# Minibinder variants against protein ninG

A tyrosine on a strand of protein ninG was the lone aromatic residue of the binding site examined here. It shared the site with several isoleucines and a set of polar and charged side chains. Every binding effect described here is a computational prediction, as is every structure, and none was measured.

Target sequence: MIEAKAIQKYKTKTRGKLVEQAQKLVNSYVRQRDAINERGDFICISCGKYKPNHQCNAGHYFSRGGYPSVRFDLDNIHSQCIQCNLHQHGNLIPYRENLIKKIGEKRFEQLEQLSKMSIKHDRIMLIELIERMKQQLKKIEK

Starting minibinder, 64 residues: MSEEEYKQWPEIGEKVMKLTGNPFLTEEALKFIVKHGVPPEKALEALKIVKSFEELMEEFRKLA

The predicted pose of the binder on its target:
Amino acid sequence: MIEAKAIQKYKTKTRGKLVEQAQKLVNSYVRQRDAINERGDFICISCGKYKPNHQCNAGHYFSRGGYPSVRFDLDNIHSQCIQCNLHQHGNLIPYRENLIKKIGEKRFEQLEQLSKMSIKHDRIMLIELIERMKQQLKKIEK
Amino acid sequence: MSEEEYKQWPEIGEKVMKLTGNPFLTEEALKFIVKHGVPPEKALEALKIVKSFEELMEEFRKLA
């Protein structure tokens, strides 16, 4: 449930700025969720290797541009090294294999069905997501 | 953790990933090792024992 004062907090932001803010918070949450240590080192979802934090991107399995319905879905976004994400164009074959191992077949099938849906990111949905991610980030930092 | 201590972690991570075959289990194990200060050598030995036990139980199930 979103409160009226939360809506008022964002009254001057365009929908595009809300999308940008939401993605930054989601990506930050994913990197912290998948961090092994306080430095933020991680296991790359694609190549499976332990990587230092400076190589970390929040990588989407279903691309955010091609699959708007799941661009903010936490099952669709995992820490991925720069080599796999940028230089290997997502390195999606091993990503899929490891993603299924990580979240299980049932959650993967649900993600796949959601990826096919048509969704519109309105202001209320975006503000609710931003507020929720801020709360989840505070919780994970403690 | 110092930069010198961090140098050992790629090898530790590779060994844990090889034993689990699973990025989620690897992440959880490594987080536990870091959070609780578990000596990595002892953690790896424990994982090998658990894996060996699972393999033995699978063999028993085939005999049933």
């Amino acid at each position: 449930m979103i409160e009226a004062k939360a809506i008022q907090k964002y009254k001057t932001k365009t929908r595009g700025k809300l999308v940008e803010q939401a993605q930054k918070l989601v990506n930050s949450y994913v990197r912290q969720r998948d961090a092994i240590n306080e430095r933020g080192d991680f296991i790359c979802i694609s190549c499976g290797k332990y990587k230092p934090n400076h190589q970390c991107n929040a990588g989407h399995y279903f691309s955010r541009g091609g699959y708007p319905s799941v661009r903010f879905d936490l099952d669709n976004i995992h820490s991925q090294c720069i080599q796999c994400n940028l230089h290997q164009h997502g390195n999606l074959i091993p990503y899929r294999e490891n993603l299924i191992k990580k979240i299980g077949e049932k959650r993967f099938e649900q993600l796949e069905q959601l990826s096919k849906m048509s969704i519109k990111h309105d202001r209320i949905m975006l503000i609710e997501l931003i507020e929720r991610m801020k709360q989840q980030l505070k919780k994970i930092e403690k | 953790m110092s930069e010198e201590e961090y140098k050992q972690w790629p090898e530790i991570g590779e060994k844990v990933m090889k034993l689990t075959g699973n990025p989620f289990l690897t992440e959880e194990a490594l987080k536990f090792i870091v959070k609780h200060g578990v000596p990595p050598e002892k953690a790896l030995e424990a994982l090998k024992i658990v894996k060996s036990f699972e393999e033995l139980m699978e063999e028993f199930r085939k005999l049933a």

Each design was compared with the baseline, meaning the best design up to that point. Target residues are labelled as such, and all others belong to the binder.

## 1. Aspartate in place of Phe24

Phe24, in the binder's second helix, rested against target Lys102. Aspartate there was predicted to impair binding, and the starting design remained the baseline. Asp24 still touched the lysine but made no salt bridge, so its charge may have brought a desolvation cost with little return.

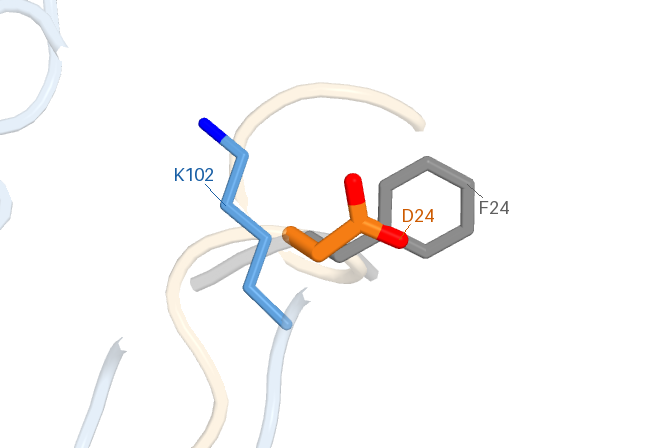
Aspartate (orange) in place of Phe24 (gray), with target Lys102 in blue. Only one of the repeated predictions is pictured each time, with dashes for its possible hydrogen bonds; the discussion ignores those that don't recur across predictions.

## 2. Arginine in place of Tyr6, histidine in place of Glu27

Tyr6, in the first helix, lay against target Asn37 and Arg39. Glu27, in the second, touched target Ile36 and Ile43, formed a salt bridge with target Lys102 and sat near the like charge of target Asp34. Together the mutations were predicted to impair binding greatly, and both were dropped. No reliable bound arrangement emerged. Repulsion between Arg6 and target Arg39 was one possible cause, but neither mutation was tested alone.

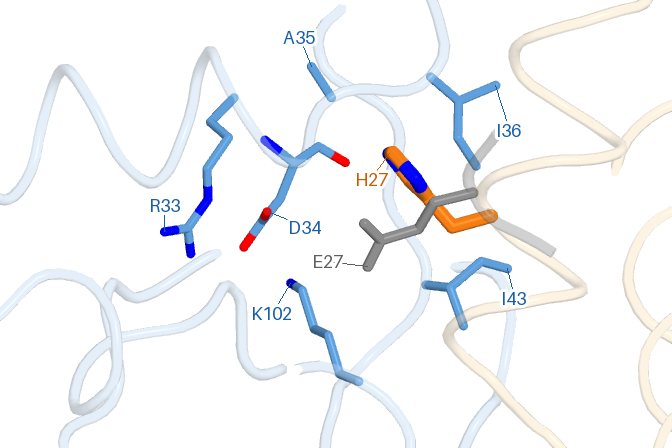
Histidine in place of Glu27, among target residues including Asp34, Ile36, Ile43 and Lys102.

## 3. Aspartate in place of Phe24, isoleucine in place of Leu30

Phe24 met target Lys102, while Leu30, further along the second helix, nestled among target Ile36, Ile43 and Tyr50. Predicted binding was severely impaired, leaving the baseline unchanged. The binder could not be placed with confidence. Since Asp24 alone had cost less, isoleucine probably added to the damage, perhaps because its branch near the backbone fitted this hydrophobic patch poorly.

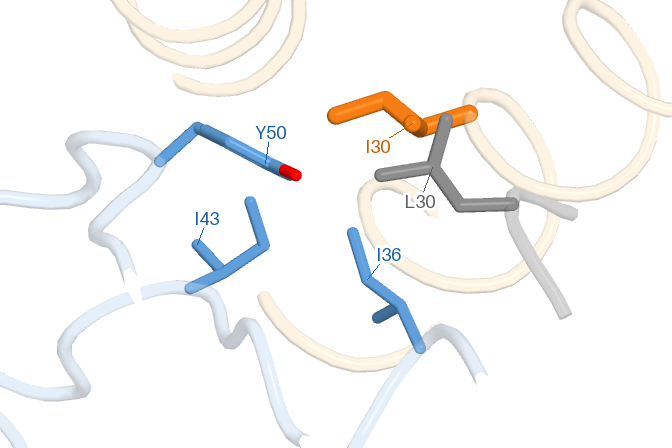
Isoleucine in place of Leu30, with target Ile36, Ile43 and Tyr50.

## 4. Glycine in place of Phe24

This mutation removed the side chain that had leaned on target Lys102. It was predicted to improve binding, and the design became the baseline. Gly24 scarcely reached the lysine, and Glu27 gained contact with target Asp34. Although glycine usually destabilizes a helix, the absence of a side chain may have let this one settle better against the target.

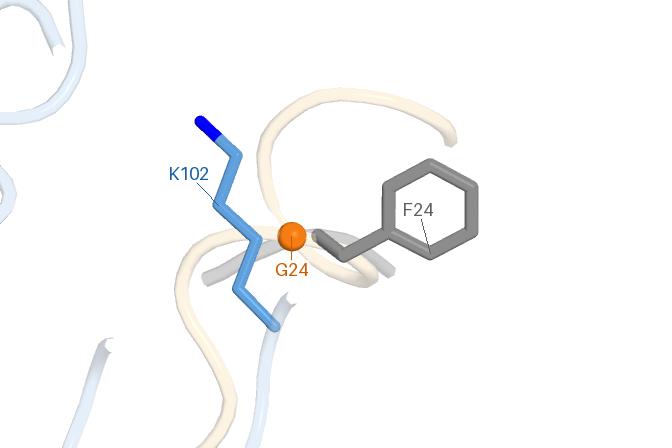
Glycine in place of Phe24, beside target Lys102.

## 5. Histidine in place of Pro23, arginine in place of Glu27

Pro23, at the start of the second helix, contacted target Ile45 and Asn98, while Glu27 touched target Asp34 and paired with target Lys102. A large impairment of binding was predicted, and neither mutation was kept. The modelled complex was too uncertain to supply contacts. Histidine may have been too bulky, or arginine may have repelled target Lys102, but their effects could not be separated.

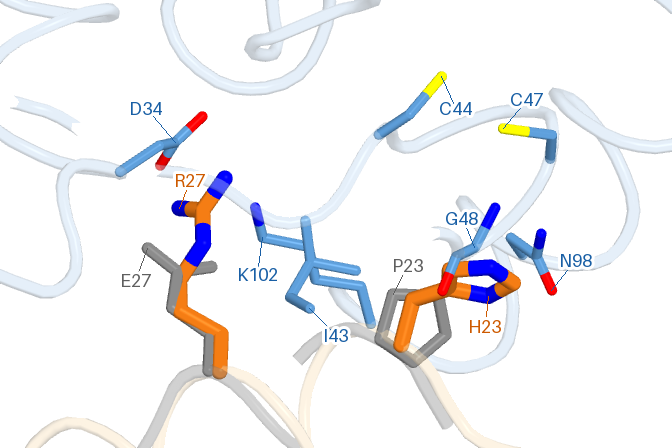
Histidine in place of Pro23 and arginine in place of Glu27, laid onto the earlier pose near target Asp34, Ile43, Asn98 and Lys102.

## 6. Leucine in place of Gly13

Gly13, in the first helix, only grazed target Tyr50. Leucine was predicted to impair binding sharply, so glycine stayed. Leu13 reached target Ile43, Lys49 and Tyr50, but Leu30 lost its hold on target Ile43 and Tyr50. The added bulk seemed to act as a wedge, making new contacts at the expense of better ones.

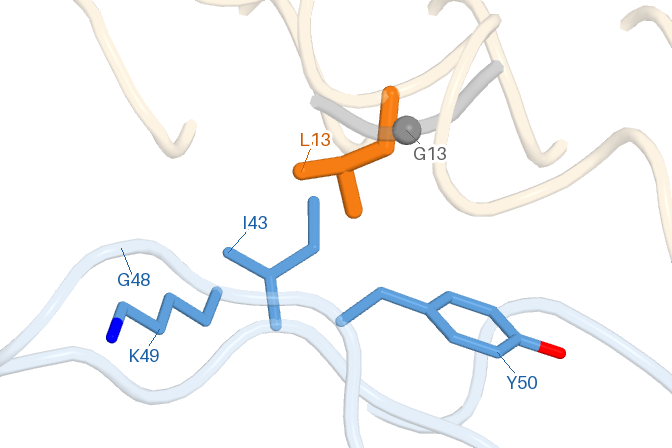
Leucine in place of Gly13, with target Ile43, Gly48, Lys49 and Tyr50.

## 7. Valine in place of Glu3, glutamine in place of Leu30

In this baseline Glu3, early in the first helix, made only glancing contact with target Arg39, and Leu30 sat against target Ile36, Ile43 and Tyr50. The pair was predicted to impair binding greatly and was discarded. No dependable pose was found. A polar amide in the hydrophobic patch was a plausible cause, although valine could also have contributed.

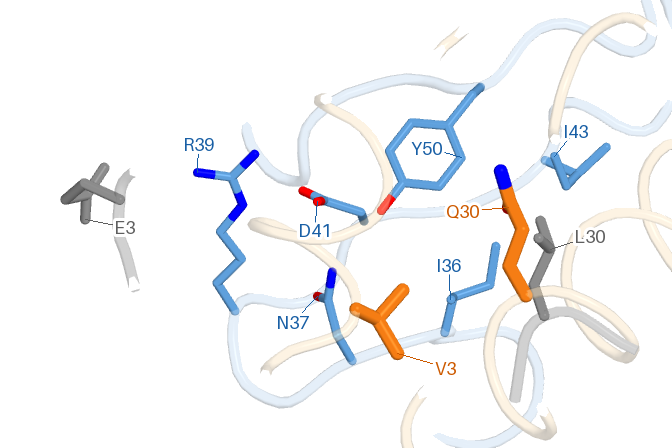
Valine in place of Glu3 and glutamine in place of Leu30, superimposed on the earlier pose with target Ile36, Arg39, Ile43 and Tyr50.

## 8. Aspartate in place of Glu27

Glu27 formed a salt bridge with target Lys102 while touching target Asp34. Shortening it by one carbon was predicted to impair binding, and glutamate was retained. Asp27 kept the bridge and touched target Ile36, but remained near the negative charge of target Asp34. The shorter chain may have had less freedom to ease that repulsion, and aspartate also suits helices less well.

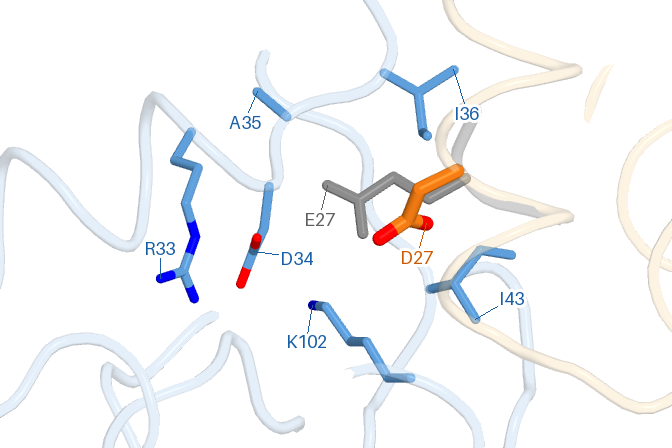
Aspartate in place of Glu27, near target Asp34, Ile36, Ile43 and Lys102.

## 9. Threonine in place of Trp9

Trp9, in the first helix, lay against target Tyr50. With threonine, predicted binding was impaired, and the baseline held. Thr9 hardly reached the ring, and Tyr6 lost contact with target Asn37. Threonine was probably too short to cover the target tyrosine.

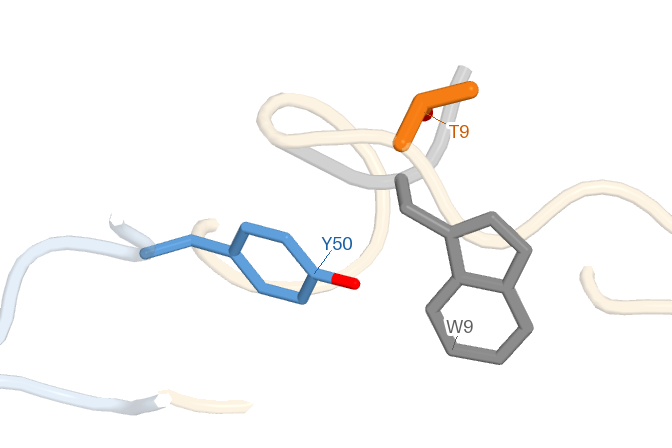
Threonine in place of Trp9, beside target Tyr50.

## 10. Glutamine in place of Gly24

Gly24 had almost no contact with target Lys102. Glutamine was predicted to impair binding heavily and was not carried forward. Gln24 pressed against that lysine, while Asn22, in the binder's loop, lost both its packing against target Lys101 and its hydrogen bond to that residue's backbone. A side chain at position 24 apparently pushed the neighbouring loop off the target.

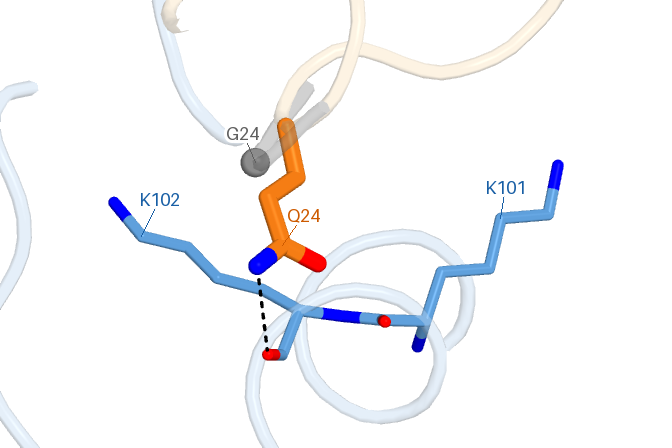
Glutamine in place of Gly24, with target Lys101 and Lys102.

## 11. Valine in place of Pro23, asparagine in place of His36

Pro23 touched target Ile45 and Asn98, whereas His36, later in the second helix, had no consistent target contact. The combination was predicted to improve binding greatly and became the baseline.

Val23 kept both of proline's partners and added target Ile43, while Asn36 still made no steady contact. Packing was lost between Tyr6 and target Asn37, Glu27 and target Asp34, and Leu30 and target Tyr50. Better coverage of the target isoleucines offered one explanation, but the gain could be assigned only to the pair.

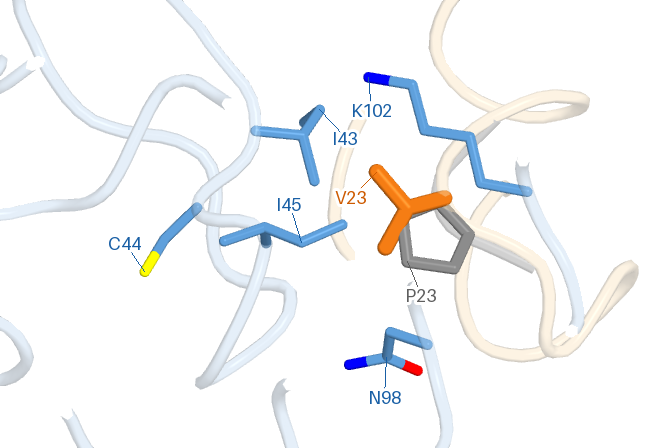
Valine in place of Pro23, among target residues including Ile43, Ile45 and Asn98.

## 12. Leucine in place of Trp9

Trp9 now contacted target Ile36 and Tyr50. Leucine was predicted to improve binding, and this design took over as the baseline. Leu9 touched only target Tyr50, but Tyr6 regained target Asn37 and formed a hydrogen bond to target Glu38, and Glu27 met target Ile36. A more compact hydrophobic residue probably covered the tyrosine while letting its neighbours fit more closely.

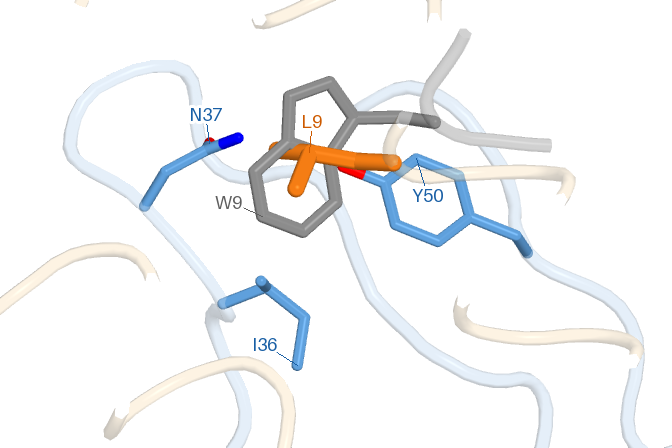
Leucine in place of Trp9, with target Ile36, Asn37 and Tyr50.

## 13. Tyrosine in place of Leu9, serine in place of Gly24

Leu9 rested on target Tyr50, and Gly24 just brushed target Lys102. The two mutations were predicted to impair binding and were set aside. Tyr9 and Ser24 packed against those same partners, but Tyr6 lost its hydrogen bond to target Glu38 and Asn22 came away from target Lys101. The losses echoed those seen with Trp9 and Gln24, suggesting crowding at either position or both.

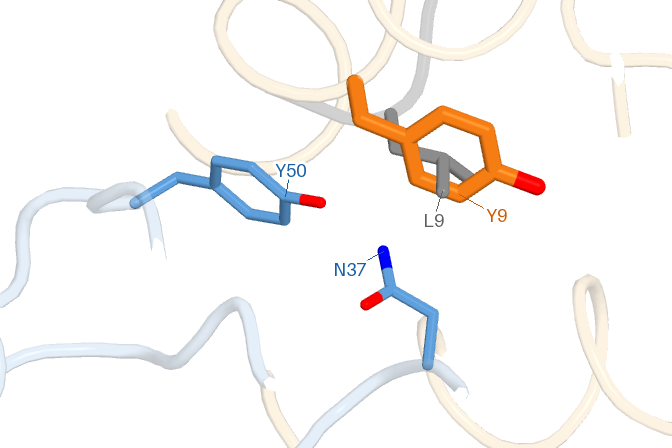
Tyrosine in place of Leu9, near target Asn37 and Tyr50.

## 14. Aspartate in place of Leu9

Leu9 offered target Tyr50 a nonpolar surface. Predicted binding was greatly impaired by aspartate, so leucine remained.

Asp9 still touched the tyrosine and formed a salt bridge with target Arg39, but lay near the like charge of target Asp41. Glu3 lost its own bridge to that arginine, Tyr6 lost target Asn37 and Glu38, and Glu27 came against target Asp34. The new charge seemed to compete for an existing partner while giving up hydrophobic cover.

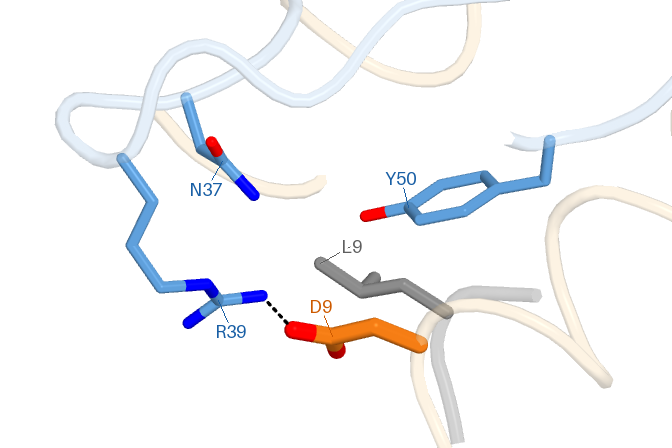
Aspartate in place of Leu9, with target Asn37, Arg39 and Tyr50.

## 15. Alanine in place of Glu27

Glu27 lay across target Ile36 and Ile43, paired with target Lys102 and remained close to target Asp34. Alanine was predicted to leave binding about the same, and the baseline kept glutamate. Ala27 had no salt bridge and only skimmed the isoleucines. Relief from repulsion, along with alanine's preference for helices, may have offset those losses.

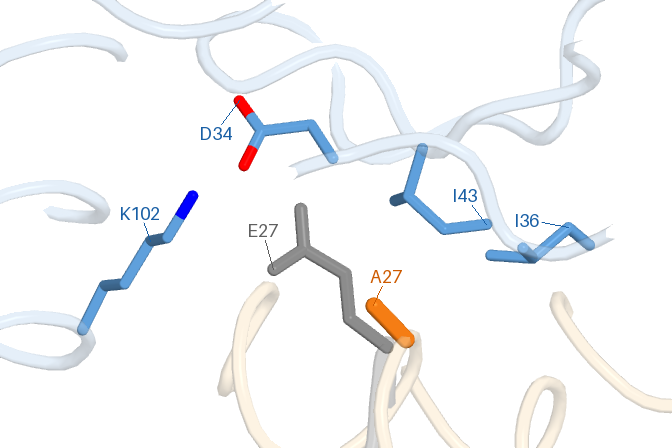
Alanine in place of Glu27, with target Asp34, Ile36, Ile43 and Lys102.

## 16. Serine in place of Leu9, leucine in place of Asn22

Leu9 covered target Tyr50, while Asn22 lay against target Lys101 and hydrogen-bonded to its backbone. This design was predicted to impair binding severely and was not adopted. Its position on the target could not be established. Serine was probably too small for the tyrosine, and a leucine side chain cannot form a hydrogen bond, so either mutation could have been responsible.

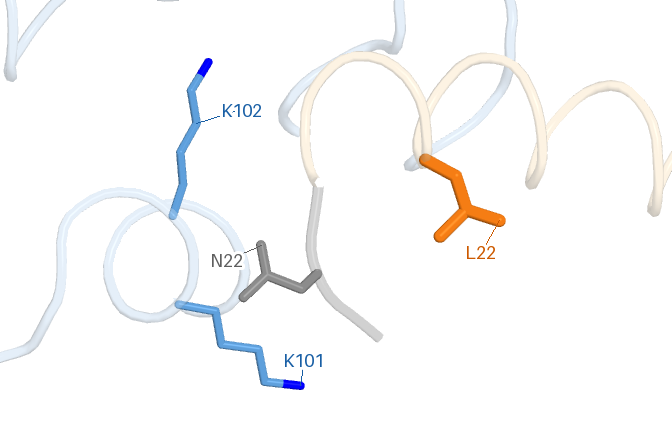
Leucine in place of Asn22, laid onto the earlier pose beside target Lys101 and Lys102.

## 17. Aspartate in place of Glu3

Glu3 formed a salt bridge with target Arg39. Predicted binding was essentially unchanged with aspartate, and the baseline stood. Asp3 made the same bridge, which suggested that this end of the helix could accommodate either length of acidic side chain.

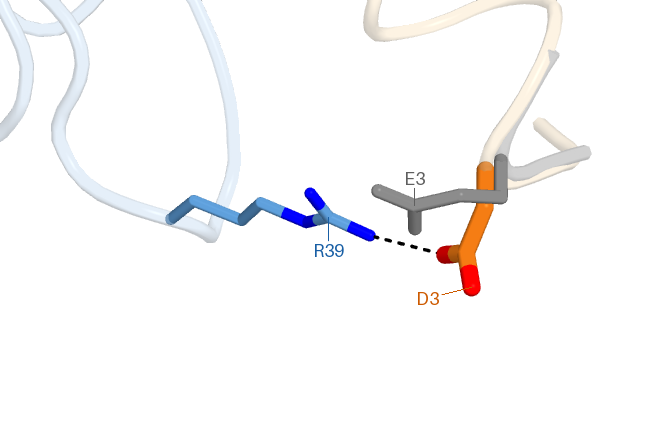
Aspartate in place of Glu3, beside target Arg39.

## The best design and what the predictions favored

Design 12 ranked best, with a confidently modelled interface and predicted binding greatly improved over the start. It carried leucine in place of Trp9, valine in place of Pro23, glycine in place of Phe24 and asparagine in place of His36.

Final sequence: MSEEEYKQLPEIGEKVMKLTGNVGLTEEALKFIVKNGVPPEKALEALKIVKSFEELMEEFRKLA

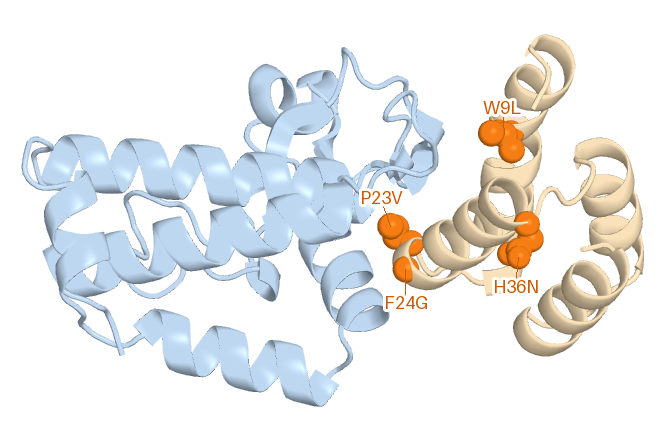
The whole final complex, with the target in pale blue, the binder in pale orange and the side chains that differ from the start as orange spheres.

The predictions favored moderately sized hydrophobic side chains over target Ile36, Ile43, Ile45 and Tyr50. Leucine did best at position 9, ahead of larger tryptophan and of smaller polar or charged residues. Leu30 and Val23 covered the isoleucines, although both positions were only ever mutated alongside another. Pro10 and Thr26 completed this patch but were never varied.

Polar contacts surrounded it in the best design. Gly21 and Asn22 hydrogen-bonded to target Lys101, Tyr6 to target Glu38, and Lys31 to the backbone of target Arg33. Either acidic residue served at position 3 opposite target Arg39. At position 27, alanine did about as well as glutamate and aspartate did worse, so the salt bridge to target Lys102 appeared dispensable.

The predictions disfavored a negative charge at position 9 and added bulk where the binder approached the target closely. Glycine ranked best among the residues tried at positions 13 and 24, where larger side chains gained contacts of their own but tended to displace those of Leu30 or Asn22.